# Mutating a minibinder against a Bosea STAS/SEC14 domain-containing protein

The target is a STAS/SEC14 domain-containing protein from Bosea, possibly just one domain of it: MQVVDDRAWPLVRLTVPKVIADDEADAVIAALEAVIARGSRFALIFDGPERPEASPRFDRLYREWSRRRRGDLGRLVLGAVRIERDETRRRAMLGTMLDAALAAIMPYPFKVVGSEAEAQQMAEAWLEAGP

The starting design is a 92-residue minibinder: MSLRERLRRLFRELRRKPPPGDRINRWLFREAINWAMAIVDEGDMSARDLRNLRIFLEFLAFVYEEDPELAEVIEELAEEVRREEEEAEAAA

All structures and outcomes here come from computation, and none from experiment.

The binder's second helix runs along the target's Asp59 to Arg70 stretch, setting Trp35 among target Ser66, Arg70, Leu73, Ile105, Met106 and Pro107. Near the start of that helix, Trp27 and Leu28 lie against target Phe110, while at its far end Asp41 and Glu42 form salt bridges with target Arg67. The third helix covers the target's hydrophobic Met97 to Ile105 segment.

Each mutant is built on the best design so far and compared with it. Its mutations carry forward only if it ranks better.

## 1. Leu28→Phe and Glu42→Trp

This mutant ranks far worse. Leu28 nestles among target Met93, Leu98, Leu102 and Phe110, whereas phenylalanine loses both leucines. Trp42 still lies against target Arg67 but has no charge to pair with it. Either mutation, or both, could be responsible.

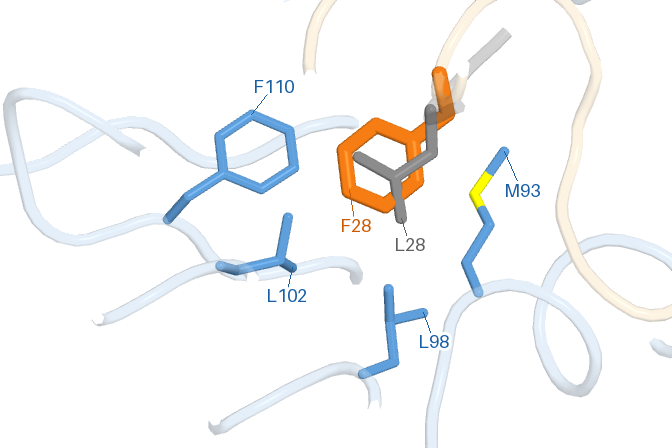
Leu28→Phe, with the old side chain in gray, the new one in orange, and target Met93, Leu98, Leu102 and Phe110 in blue. These views use one predicted model apiece and draw its polar contacts as dashes; the text goes by what most predictions agree on, which may be fewer bonds.

## 2. Arg26→Tyr and Trp27→Phe

The pair ranks better, and both mutations carry forward. Arg26 puts a positive charge beside target Arg51. Tyrosine instead rests against target Glu50 and Arg51, and its backbone hydrogen-bonds to that glutamate. Phe27 keeps target Arg82 and Phe110 while trading Glu50 for Phe46. Relief of repulsion and a better aromatic fit are both plausible, but their contributions cannot be separated.

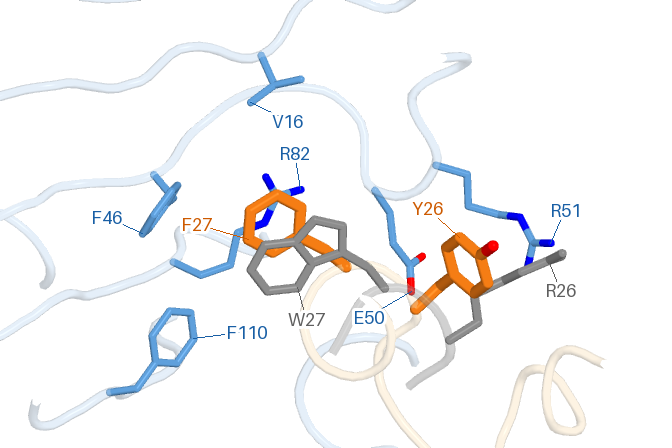
Arg26→Tyr and Trp27→Phe with target Phe46, Glu50, Arg51, Arg82 and Phe110.

## 3. Phe59→Tyr

The ranking is about the same. On the third helix, the ring still covers target Met97, Leu98 and Ala101, though it loses Met93. This greasy patch seems to tolerate a hydroxyl without rewarding it.

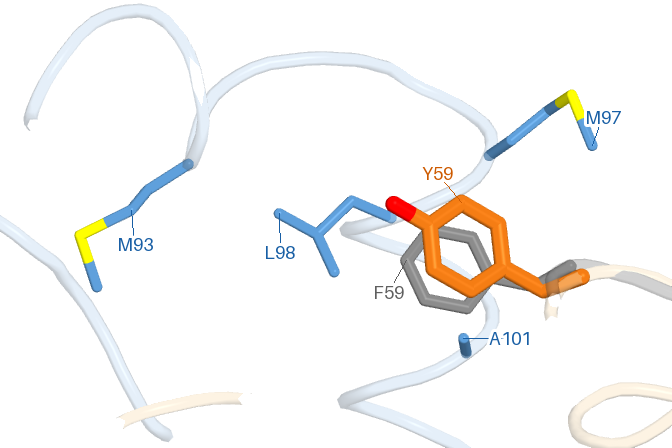
Phe59→Tyr with target Met93, Met97, Leu98 and Ala101.

## 4. Ala32→Val and Ala38→Arg

Together these rank far worse. On the second helix, Val32 reaches target Ile105, which alanine only grazes. Arg38 keeps the contact with target Arg67 and adds hydrogen bonds to target Ser66 and the Arg63 backbone. Those gains do not explain the result. The cost may lie in adding positive charge to an arginine-rich surface, or in binder Tyr26 losing target Glu50 and Arg51.

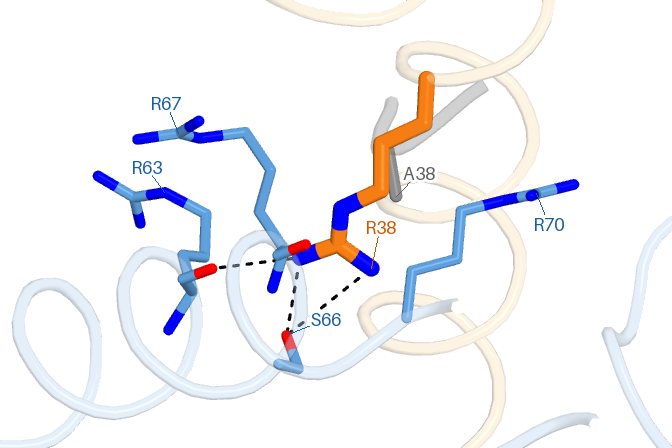
Ala38→Arg with target Arg63, Ser66, Arg67 and Arg70.

## 5. Arg23→Lys and Glu42→Gly

This mutant ranks about level with the best design so far. Loop position 23 only brushes the target with either side chain. Glycine gives up the salt bridge to target Arg67, and binder Asp41 loses its bridge too. These ion pairs may be dispensable, or new contacts from binder Ile24 and Asn25 may compensate.

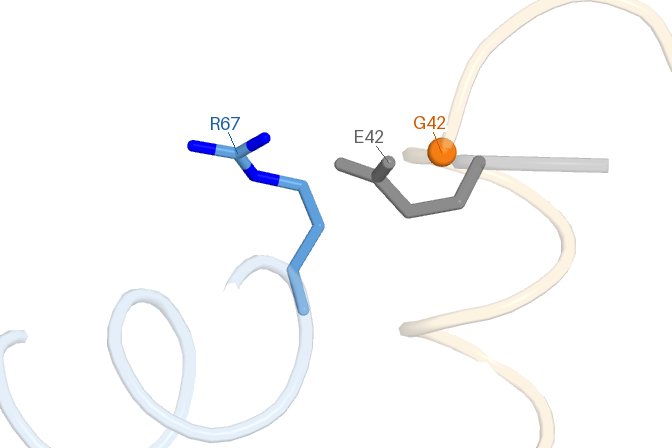
Glu42→Gly beside target Arg67.

## 6. Arg30→Lys

The ranking hardly moves. In the best design so far, Arg30 on the second helix only skims target Asp59, and lysine finds no lasting partner, so there is apparently little to lose.

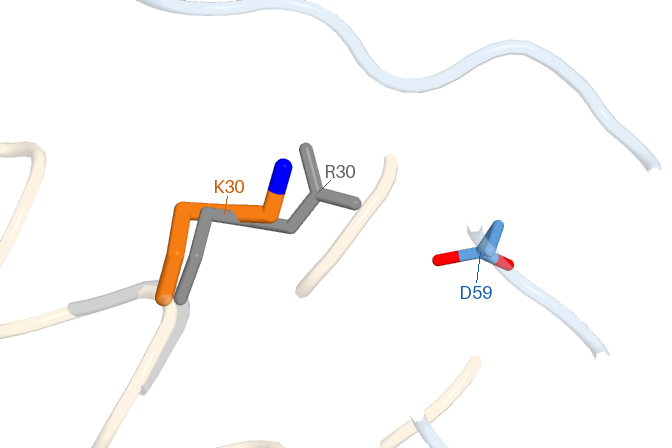
Arg30→Lys with target Asp59.

## 7. Asn52→Phe

The mutant ranks far worse. Asn52, on the third helix, touches target Ala104 and hydrogen-bonds to its backbone. Phenylalanine keeps the contact but cannot make the bond, which suggests that this exposed backbone needs a polar partner.

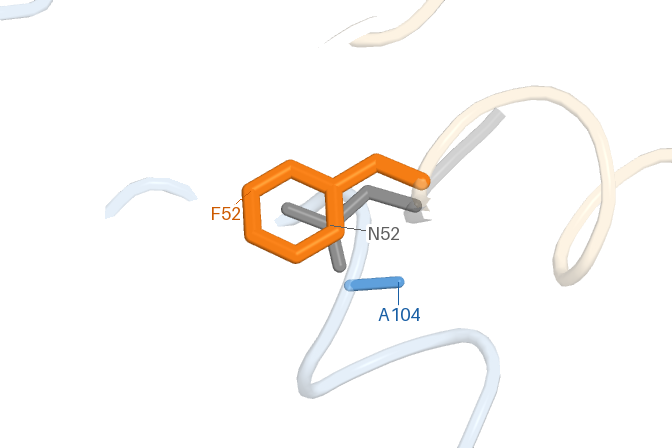
Asn52→Phe beside target Ala104.

## 8. Trp35→Val and Asn52→Val

This combination ranks far worse. Of the broad target surface under the tryptophan, Val35 reaches only Ile105. Val52 touches target Ala104 and Ile105 but lacks the backbone hydrogen bond, and binder Asn34 also loses its bond to target Ser66. Both mutations could well be costly.

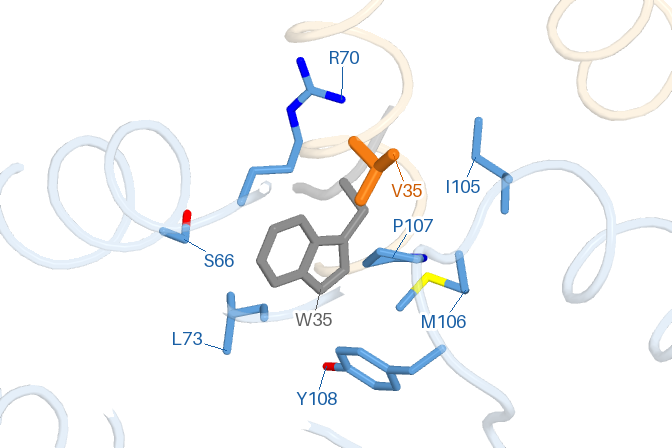
Trp35→Val with target Ser66, Arg70, Leu73, Ile105, Met106 and Pro107.

## 9. Leu28→Phe

On its own, this mutation ranks far worse. The ring keeps target Phe110 and gains Phe46, but again abandons Leu98 and Leu102. Next door, binder Phe27 loses target Arg82. Both side chains are hydrophobic, so shape probably decides: branched leucine seems to fit where a larger, flat ring does not.

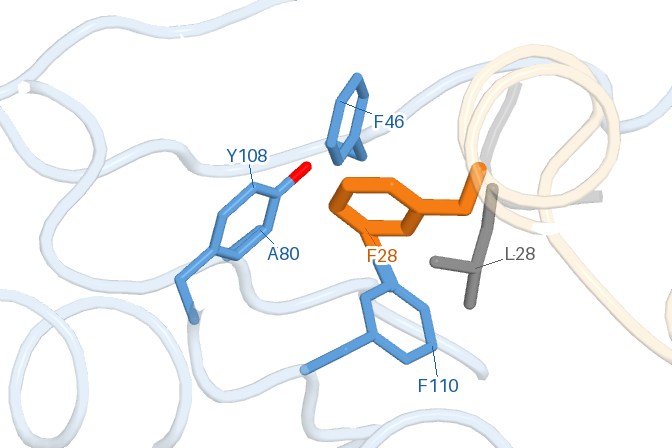
Leu28→Phe, with the old binder laid onto the new pose, near target Phe46, Ala80, Tyr108 and Phe110.

## 10. Asn34→Glu and Phe59→Val

The double mutant ranks far worse. Glu34 lies against target Arg63 and Ser66 without asparagine's hydrogen bond to the serine. Val59 retains target Ala101 but falls short of Met93, Met97 and Leu98. The whole binder shifts, and its Tyr26 lets go of target Glu50. Either the lost bond or the lost hydrophobic bulk could be what unseats it.

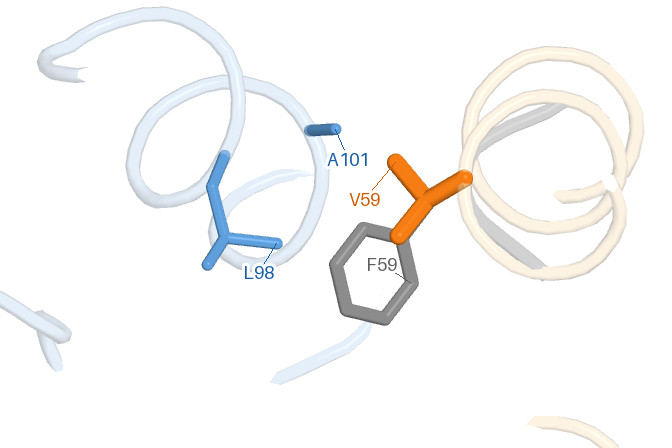
Phe59→Val, with the old binder laid onto the new pose, near target Leu98 and Ala101.

## 11. Glu42→Phe

This one ranks worse. Phenylalanine stays against target Arg67 without the salt bridge, and binder Ile39 loses target Arg70. The glycine mutant also lacks that bridge yet holds its rank, so the likelier problem is a bulky hydrophobic ring at this charged site.

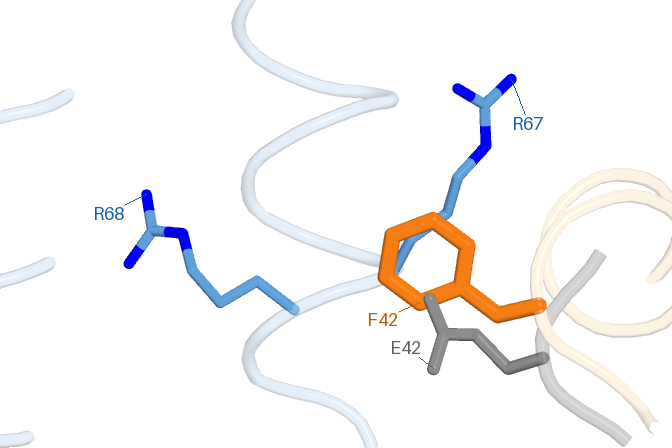
Glu42→Phe with target Arg67 and Arg68.

## 12. Ile24→Phe

The rank is essentially unchanged. This loop residue exchanges a backbone-to-backbone hydrogen bond with target Ala92 for hydrophobic contact with target Leu98, apparently an even trade.

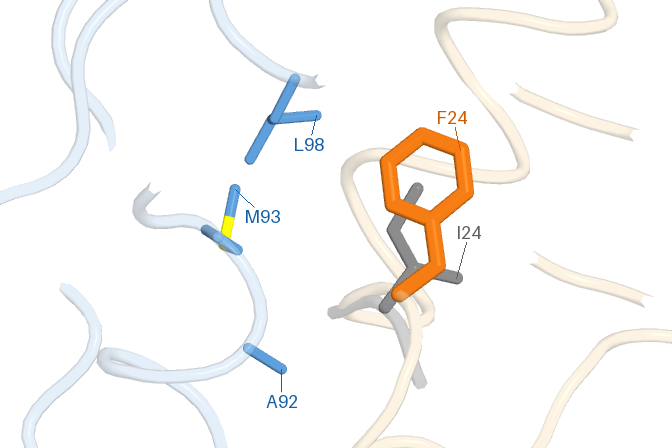
Ile24→Phe with target Ala92, Met93 and Leu98.

## 13. Asn52→Val

Valine alone ranks far worse, even with binder Trp35 intact. It touches target Ala104 and Ile105 but cannot hydrogen-bond to the alanine's backbone. A large and a small hydrophobic side chain now give the same result, which points to the missing bond more than to size.

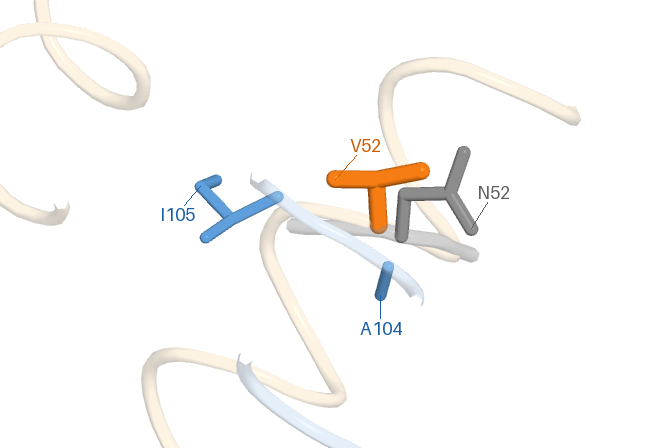
Asn52→Val with target Ala104 and Ile105.

## 14. Asn25→Ser

Serine ranks better and carries forward. It gives up asparagine's hydrogen bonds to target Glu84 and the Arg89 backbone, and settles against target Met93. Meanwhile binder Pro18, Asp22 and Ile24 pick up target Arg51, Ala92 and Leu98, respectively. The smaller residue may let the whole loop sit more snugly, outweighing the lost bonds.

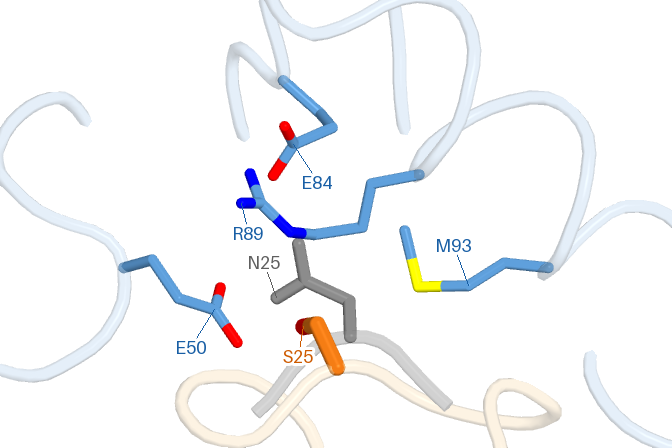
Asn25→Ser with target Glu50, Glu84, Arg89 and Met93.

## 15. Arg23→Lys and Trp35→Gln

This mutant ranks worse. Position 23 remains marginal. Gln35 hydrogen-bonds to target Arg70 and touches Ile105, Met106 and Pro107, but no longer covers target Ser66 and Leu73. Since Arg23→Lys is tolerated in mutant 5, losing the large indole ring is the likelier cause, though it is not tested alone.

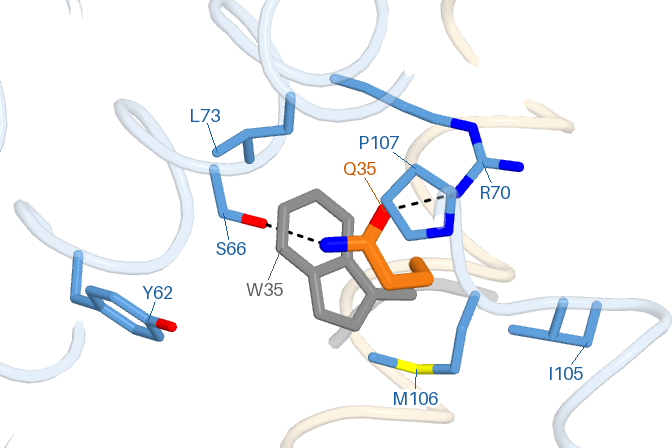
Trp35→Gln with target Ser66, Arg70, Leu73, Ile105, Met106 and Pro107.

## 16. Arg23→Trp and Phe27→Asn

These two rank far worse. Trp23 makes firmer contact with target Ala92. Asn27 hydrogen-bonds to the backbone of target Pro49, but gives up phenylalanine's packing against target Phe46, Pro52 and Arg82 and its backbone bond to Glu50. Binder Arg15 also loses its salt bridge to target Asp59. Vacating the aromatic site probably hurts, although Trp23 may contribute.

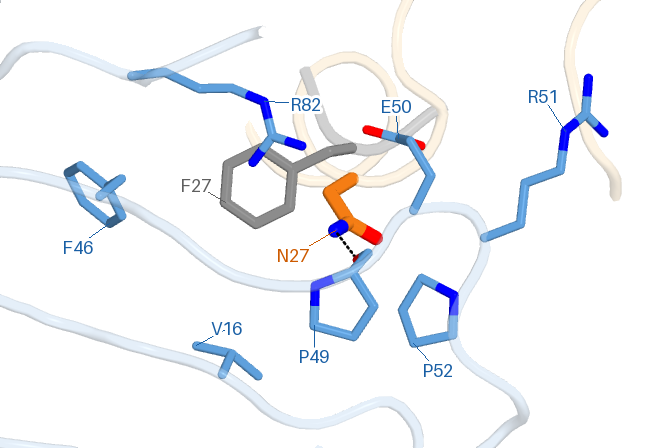
Phe27→Asn with target Phe46, Pro49, Glu50, Pro52 and Arg82.

## The final design and what the target wants

The overall best design is mutant 14: MSLRERLRRLFRELRRKPPPGDRISYFLFREAINWAMAIVDEGDMSARDLRNLRIFLEFLAFVYEEDPELAEVIEELAEEVRREEEEAEAAA

It carries Asn25→Ser, Arg26→Tyr and Trp27→Phe, ranks far better than the start, and has a confidently predicted interface.

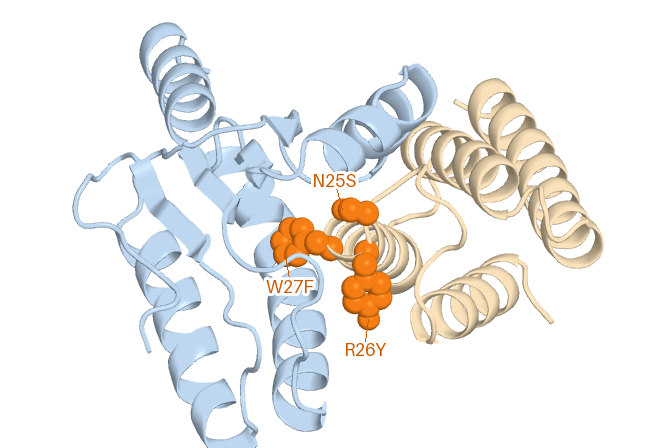
The final complex, with the target in pale blue, the binder in pale orange, and side chains that differ from the start as orange spheres.

The predictions most clearly favor two binder residues: leucine at 28, against target Phe110, and asparagine at 52, bonded to the backbone of target Ala104. On the weaker evidence of paired mutations, they also favor broad aromatic cover, with Phe27 by target Phe46, Trp35 between target Leu73 and Ile105, and phenylalanine or tyrosine at 59 over target Met97 and Leu98. Where the loop enters the second helix, they prefer a small serine at 25 and, alongside Phe27, an uncharged tyrosine at 26 facing target Arg51. Binder positions 23, 24 and 30 appear more forgiving.

The changes to avoid are phenylalanine at 28, hydrophobic residues at 52 and bulky rings at 42, and probably also smaller replacements for the aromatics or added positive charge facing the target's arginine-rich helix.